# Reshaping a minibinder against a DUF7674 protein

The target was a DUF7674 domain-containing protein from Gemmatimonas aurantiaca: MLTTAEVMSKLQSIAPGFGEYWNDPENLFRADDGSFTFHGMFVEFSHYVREEFELLDEATRVQLFQFAEECAAHRQRSDTELSNAVYTCFIENLTNEPISAQIRSYLGPKSLALFDAWDNPAGPDAA

The starting design was a minibinder of 93 residues: MFSKADIIKLIERILDELENGDLRDLKVFREIEKDVKKLKYETNNEKFRRAFYKIEKLKVKIYLGTPSDDELKKIIEELVEFLKEILEELKKE

The binder met the target with its second and third helices. Helix 3 lay across a largely nonpolar patch formed by target Leu28, Phe29, His39 and Val43, with Glu44, Arg50, Glu92 and Asn93 around it. Helix 2 reached target Trp118 and the loop from Thr95 to Pro98.

All structures and binding effects described here came from computation rather than experiment. Each round made one or two changes to the template, meaning the best design so far, and was judged against it.

## Round 1: Y41D/K57E

The Y41D/K57E design was predicted to bind more weakly. In the template, binder Tyr41 hydrogen-bonded to target Glu97 and rested against Pro98, while binder Lys57 lay on target Leu28 and Phe29. The variant could not be placed reliably on the target. An aspartate near Glu97 may have been repelled, but the effects of the two changes could not be separated.

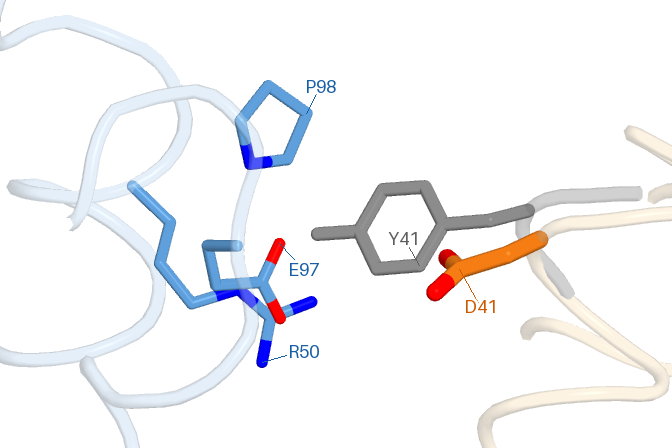
Y41D, with the old side chain in gray, the new one in orange, and target Arg50, Glu97 and Pro98 in blue. Dashes in these pictures mark polar contacts in a single prediction; the description keeps to bonds found in a majority of the models.

## Round 2: F52Q

F52Q left predicted binding about the same and was not kept. On helix 3, Phe52 had only grazed target Arg50, whereas glutamine hydrogen-bonded to target Glu97. Binder Lys37 also gained a bond to the backbone of target Asn93, and binder Arg49 met target Glu51. Extra polar contacts may bring little when they replace equally good contacts with water.

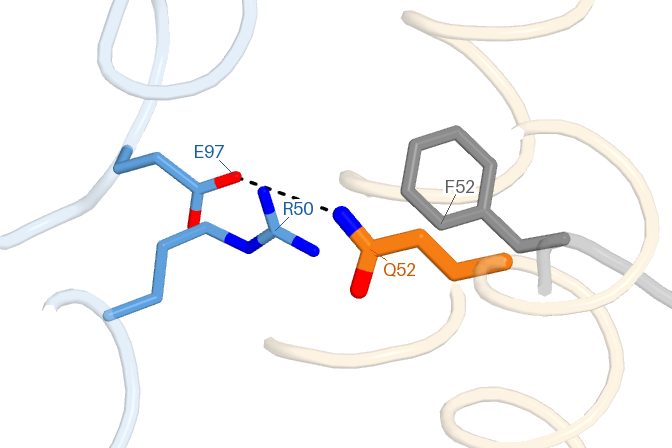
F52Q beside target Arg50 and Glu97.

## Round 3: Y53W/K59H

With Y53W/K59H, the binder was predicted to bind far more weakly. Both positions lay on helix 3. Tyr53 had covered target Leu28 and Phe29 and hydrogen-bonded to Glu44 and the Leu28 backbone. Binder Lys59 had formed a salt bridge with target Glu92 and a hydrogen bond with Asn93. No dependable complex emerged, and losing either the hydroxyl or the charged amine could have contributed.

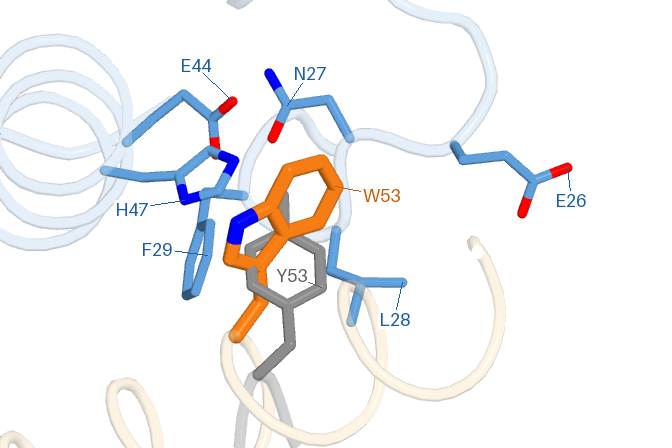
Y53W among target Glu26, Asn27, Leu28, Phe29, Glu44 and His47.

## Round 4: Y41L

The Y41L variant was predicted to bind about as tightly as the template, which stayed in place. Leucine kept the contact with target Pro98 but gave up tyrosine's interactions with Glu97. Two gains may have compensated: binder Lys40 formed a salt bridge with target Glu97, and binder Glu56 hydrogen-bonded to target Asn93.

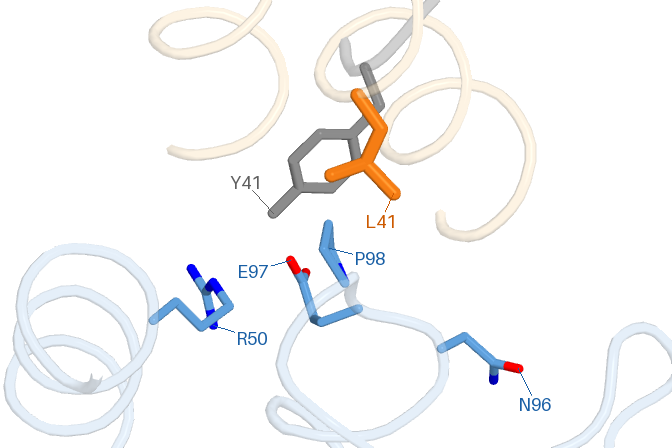
Y41L near target Arg50, Asn96, Glu97 and Pro98.

## Round 5: K37R

K37R was predicted to make the design bind much more weakly. From helix 2, Lys37 had hydrogen-bonded to the backbone of target Thr95 and lain along Glu97, pairing with its charge. Arginine preserved the positive charge, yet its complex could not be modelled with confidence. Its broad guanidinium group perhaps did not fit where lysine's compact amine met the loop.

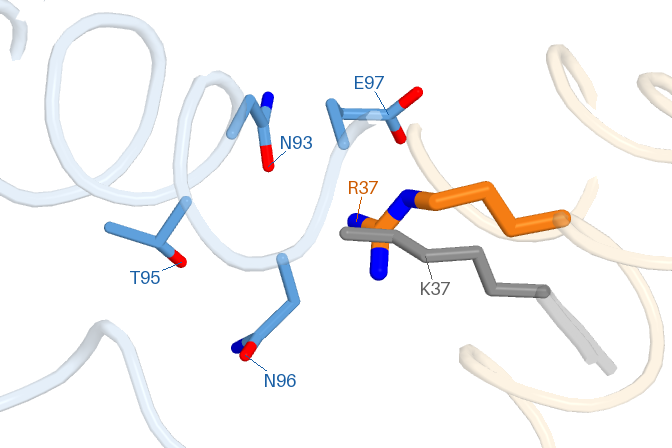
K37R with target Asn93, Thr95, Asn96 and Glu97.

## Round 6: L64A

After L64A, the design was predicted to bind more weakly. Like the leucine it replaced on helix 3, alanine touched target Thr37 and His39, but a single methyl group presumably covered less of their surface. New contacts elsewhere, from binder Arg30 to target Glu92 and from binder Lys59 to target Thr88 and Cys89, did not make up the difference.

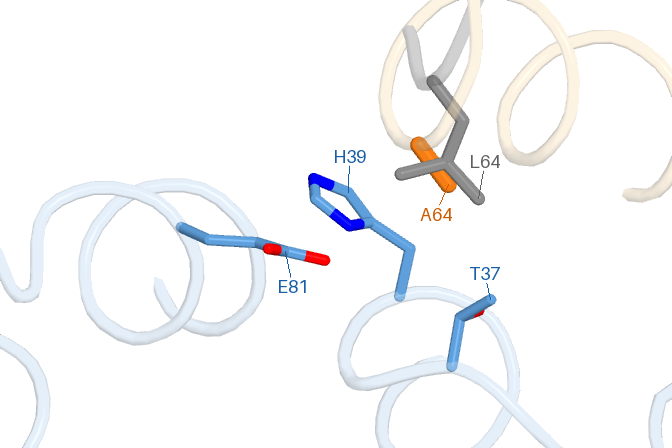
L64A alongside target Thr37, His39 and Glu81.

## Round 7: E56W

The E56W design was predicted to bind far more weakly. Glu56, on helix 3, had rested against target Val43 and formed a salt bridge with target Arg50. Tryptophan removed that charge and may have been too bulky for the space, although there was no trustworthy model of the complex in which to check.

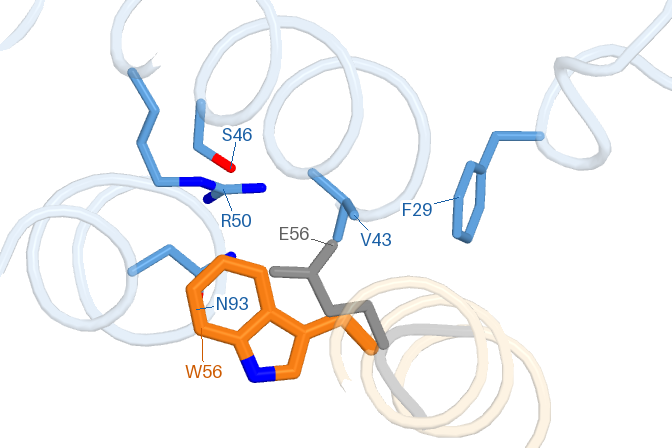
E56W amid target Phe29, Val43, Ser46, Arg50 and Asn93.

## Round 8: K59H

Made alone, K59H gave a design predicted to bind much more weakly, with no well-defined bound arrangement. Histidine is shorter than lysine and mostly uncharged at neutral pH, so it probably could not maintain the links to target Glu92 and Asn93. This change was enough to produce a loss like that of round 3, leaving the effect of Y53W unknown.

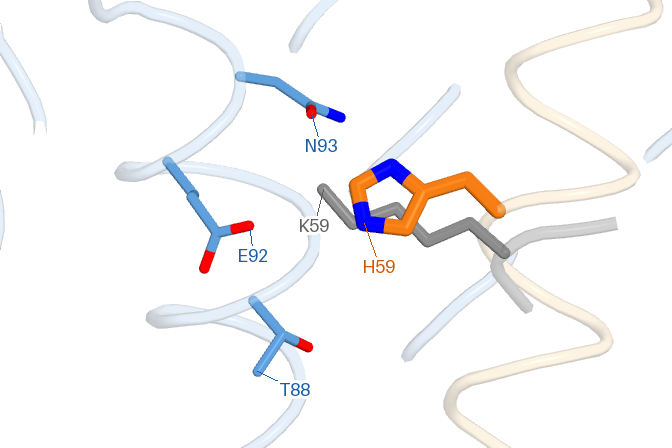
K59H next to target Thr88, Glu92 and Asn93.

## Round 9: E56V

With E56V, the binder was expected to bind far more weakly, and its position on the target became uncertain. Valine could not replace glutamate's salt bridge to target Arg50. It also branches close to the backbone, which limits its reach and suits helices poorly. A nonpolar side chain opposite target Val43 was apparently not sufficient.

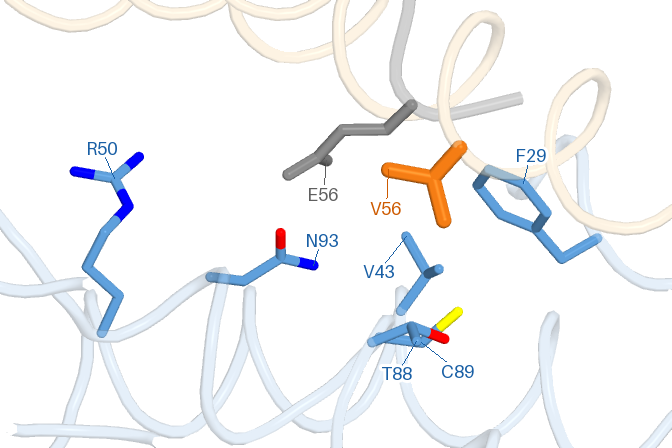
E56V with target residues including Phe29, Val43, Arg50 and Asn93.

## Round 10: E33D/Y63D

The pair E33D/Y63D was predicted to weaken binding greatly. On helix 2, Glu33 had sat close to the like charge of target Glu92, and aspartate kept that charge. On helix 3, Tyr63 had leaned on target Thr88. Replacing its ring with a small acid may have cost packing and added repulsion, but no reliable structure resulted, and neither change was tested alone.

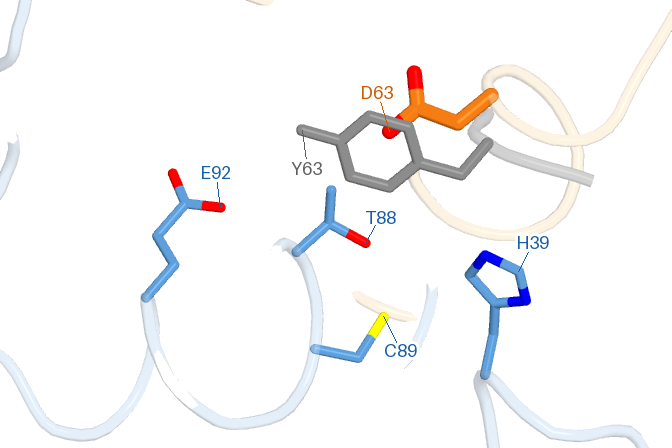
Y63D near target His39, Thr88, Cys89 and Glu92.

## Round 11: Y63F

The Y63F variant was predicted to bind far more weakly, and no convincing complex was found. Phenylalanine lacks only tyrosine's hydroxyl, and binder Tyr63 had touched target Thr88 without any evident hydrogen bond. The contacts did not explain so large a loss.

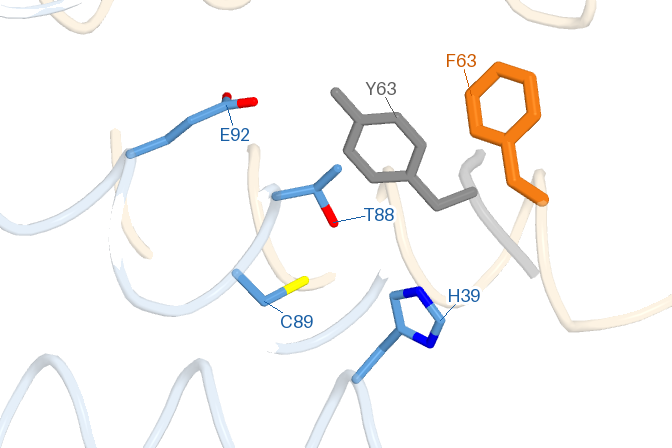
Y63F beside target His39, Thr88, Cys89 and Glu92.

## Round 12: Y41Q/Y63S

Y41Q/Y63S yielded a design predicted to bind much more weakly. Smaller polar groups replaced the binder's rings against target Glu97 and Pro98 and against target Thr88. Lost packing was a plausible cause, though the bound arrangement was unresolved and the share of each change unknown.

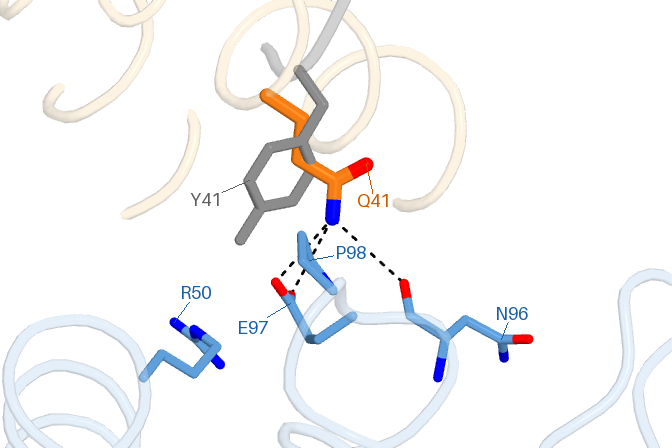
Y41Q with target Arg50, Asn96, Glu97 and Pro98.

## Round 13: E56T

Carrying E56T, the binder was predicted to bind more weakly. Threonine stayed against target Val43 and both touched and hydrogen-bonded to His47, but the salt bridge to target Arg50 was gone. The new hydrogen bond may explain why threonine cost less than the similarly shaped valine.

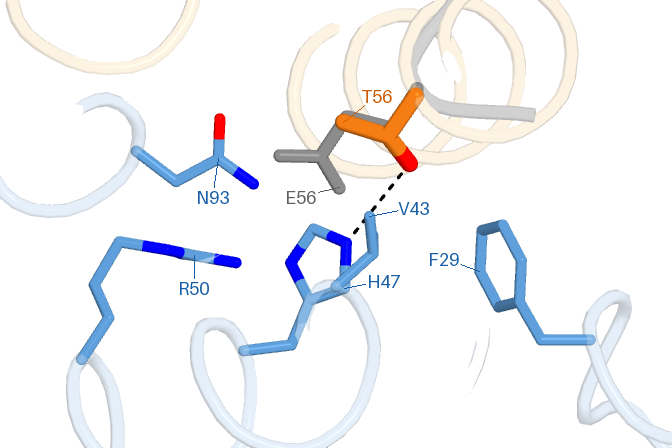
E56T among target Phe29, Val43, His47, Arg50 and Asn93.

## Round 14: Y41W

For Y41W, the prediction was far weaker binding. Tyrosine's contacts with target Glu97 and Pro98 gave way to a complex too uncertain to interpret. Since leucine had been tolerated without a hydrogen bond to Glu97, the size or shape of tryptophan seemed a likelier problem than the missing hydroxyl.

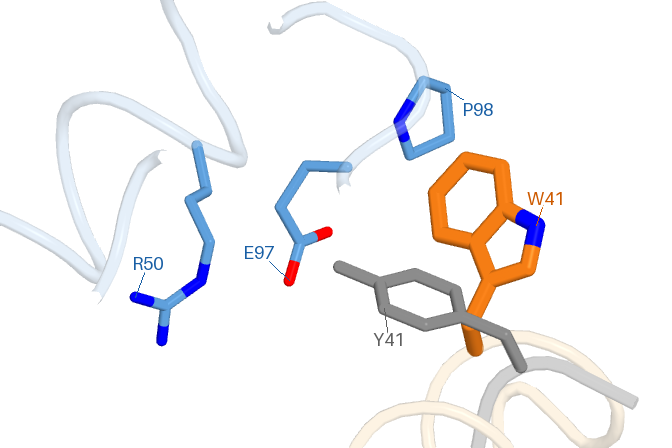
Y41W alongside target Arg50, Glu97 and Pro98.

## Round 15: Y41N

The Y41N design was predicted to bind more tightly and became the template. Asparagine gave up the ring's packing but kept a hydrogen bond to target Glu97 and added one to the backbone of Asn96. Binder Lys37 now touched target Asn96 and bonded to the Asn93 backbone, while binder Lys40 formed a salt bridge with target Glu97.

Those last two interactions had appeared separately in rounds 2 and 4 without a net benefit. The gain may therefore have owed more to the short amide fitting against the target loop at Asn96.

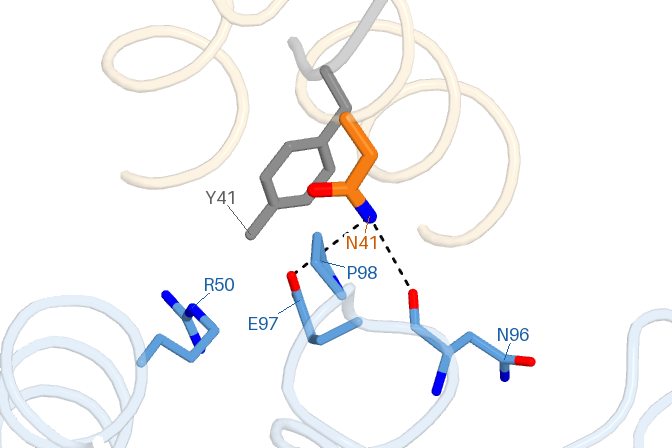
Y41N next to target Arg50, Asn96, Glu97 and Pro98.

## Round 16: Y63L

Adding Y63L gave a binder predicted to bind more tightly, and the change was carried forward with Y41N. Whereas tyrosine had rested on target Thr88, leucine settled against target His39. Binder Arg30 gained a salt bridge with target Glu92, and binder Tyr53 a hydrogen bond to target Asn27. Given phenylalanine's poor showing on the earlier template, leucine's smaller, branched shape may have mattered more than nonpolar character alone.

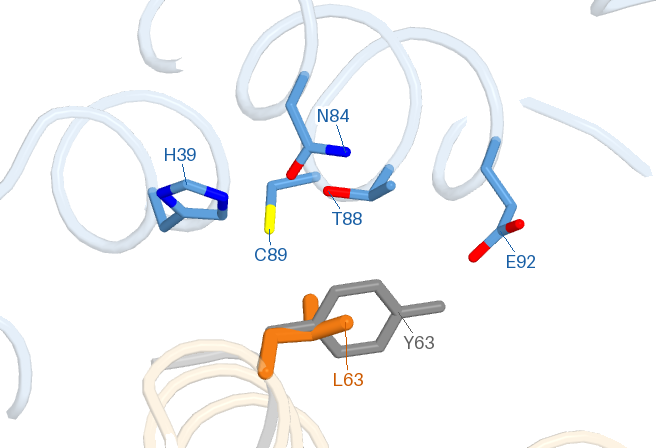
Y63L amid target His39, Asn84, Thr88, Cys89 and Glu92.

## Round 17: K34Q/L64Q

K34Q/L64Q made no appreciable difference to predicted binding, and neither change was retained. On helix 2, Lys34 had only brushed target Pro121 and Ala122, while Gln34 hydrogen-bonded to target Asn96. Binder Gln64 preserved leucine's contacts with target Thr37 and His39 and added a hydrogen bond to Thr37. The cost of stripping water from the amides may have offset these bonds, or the two changes may have cancelled.

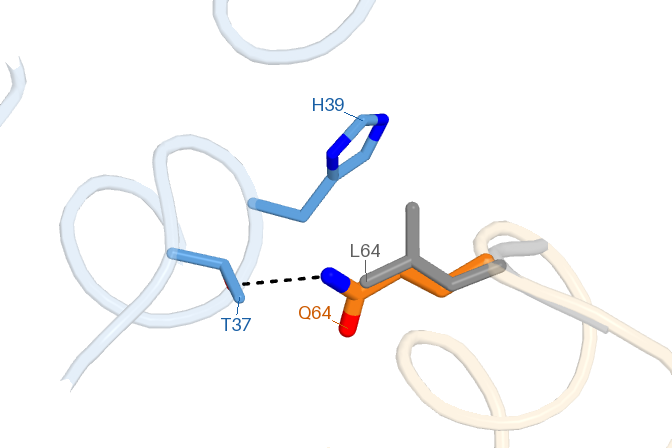
L64Q beside target Thr37 and His39.

## Round 18: E56L/K57A

With E56L/K57A, the design was predicted to bind more tightly, and both changes entered the template. By this stage binder Glu56 touched target Val43 and hydrogen-bonded to Asn93, and it no longer paired with target Arg50. Leucine nestled against both Val43 and Asn93. Binder Ala57 kept lysine's contacts with target Leu28 and Phe29.

Two charged residues thus gave way to nonpolar, helix-friendly ones over a largely nonpolar patch. Leucine reaches farther than valine or threonine without tryptophan's bulk, which may have helped. However, those earlier changes had been made on a template with a salt bridge to lose, and neither change here was isolated.

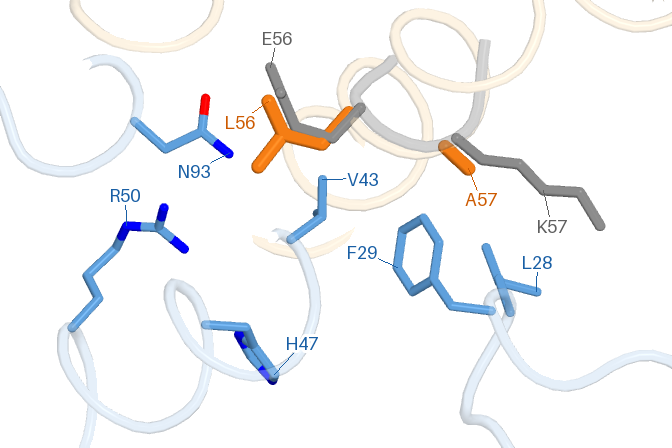
E56L/K57A with target Leu28, Phe29, Val43, His47, Arg50 and Asn93.

## Round 19: K38S

Predicted binding was essentially unchanged by K38S, so the template kept its lysine. Neither side chain at this helix 2 position made a lasting contact with the target, which fitted the neutral result.

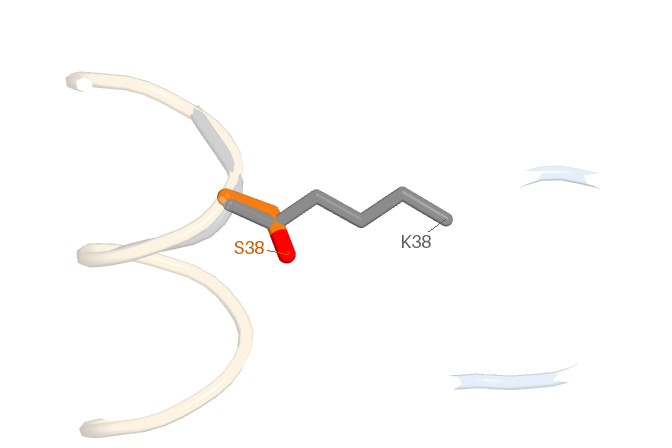
K38S, with no target residue near enough to be drawn.

## The final design

The best design came from round 18, carried Y41N/E56L/K57A/Y63L, and was predicted to bind far more tightly than the start, with a confidently modelled interface. Its sequence was: MFSKADIIKLIERILDELENGDLRDLKVFREIEKDVKKLKNETNNEKFRRAFYKILALKVKILLGTPSDDELKKIIEELVEFLKEILEELKKE

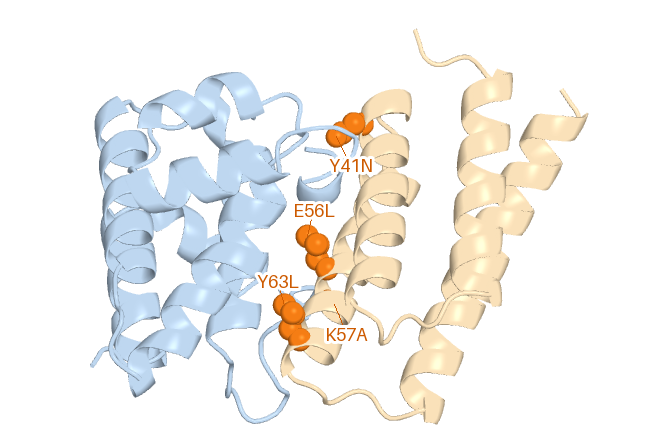
The final complex, with the target in pale blue, the binder in pale orange, and side chains that differ from the start as orange spheres.

## What this target wanted from a binder

Along helix 3, the predictions favored small to medium aliphatic side chains. Binder Leu56, Ala57 and Val60 covered the patch around target Leu28, Phe29 and Val43, while binder Leu63 and Leu64 met target His39. Position 64 seemed to need more bulk than alanine. Binder Tyr53 combined packing with hydrogen bonds, although it was never changed alone and Val60 was never varied.

Around that patch, the predictions favored polar groups of a particular reach: lysine at binder position 59 for target Glu92 and Asn93, lysine at 37 for the target backbone and Glu97, and asparagine at 41 for the Asn96 backbone. Binder Arg30 and Lys40 supplied further salt bridges to the same two target glutamates.

The predictions disfavored tryptophan at binder positions 41 and 56, valine or threonine at 56, and histidine at 59. Even the conservative-looking K37R and Y63F carried large predicted losses, and extra hydrogen bonds alone did not ensure a gain.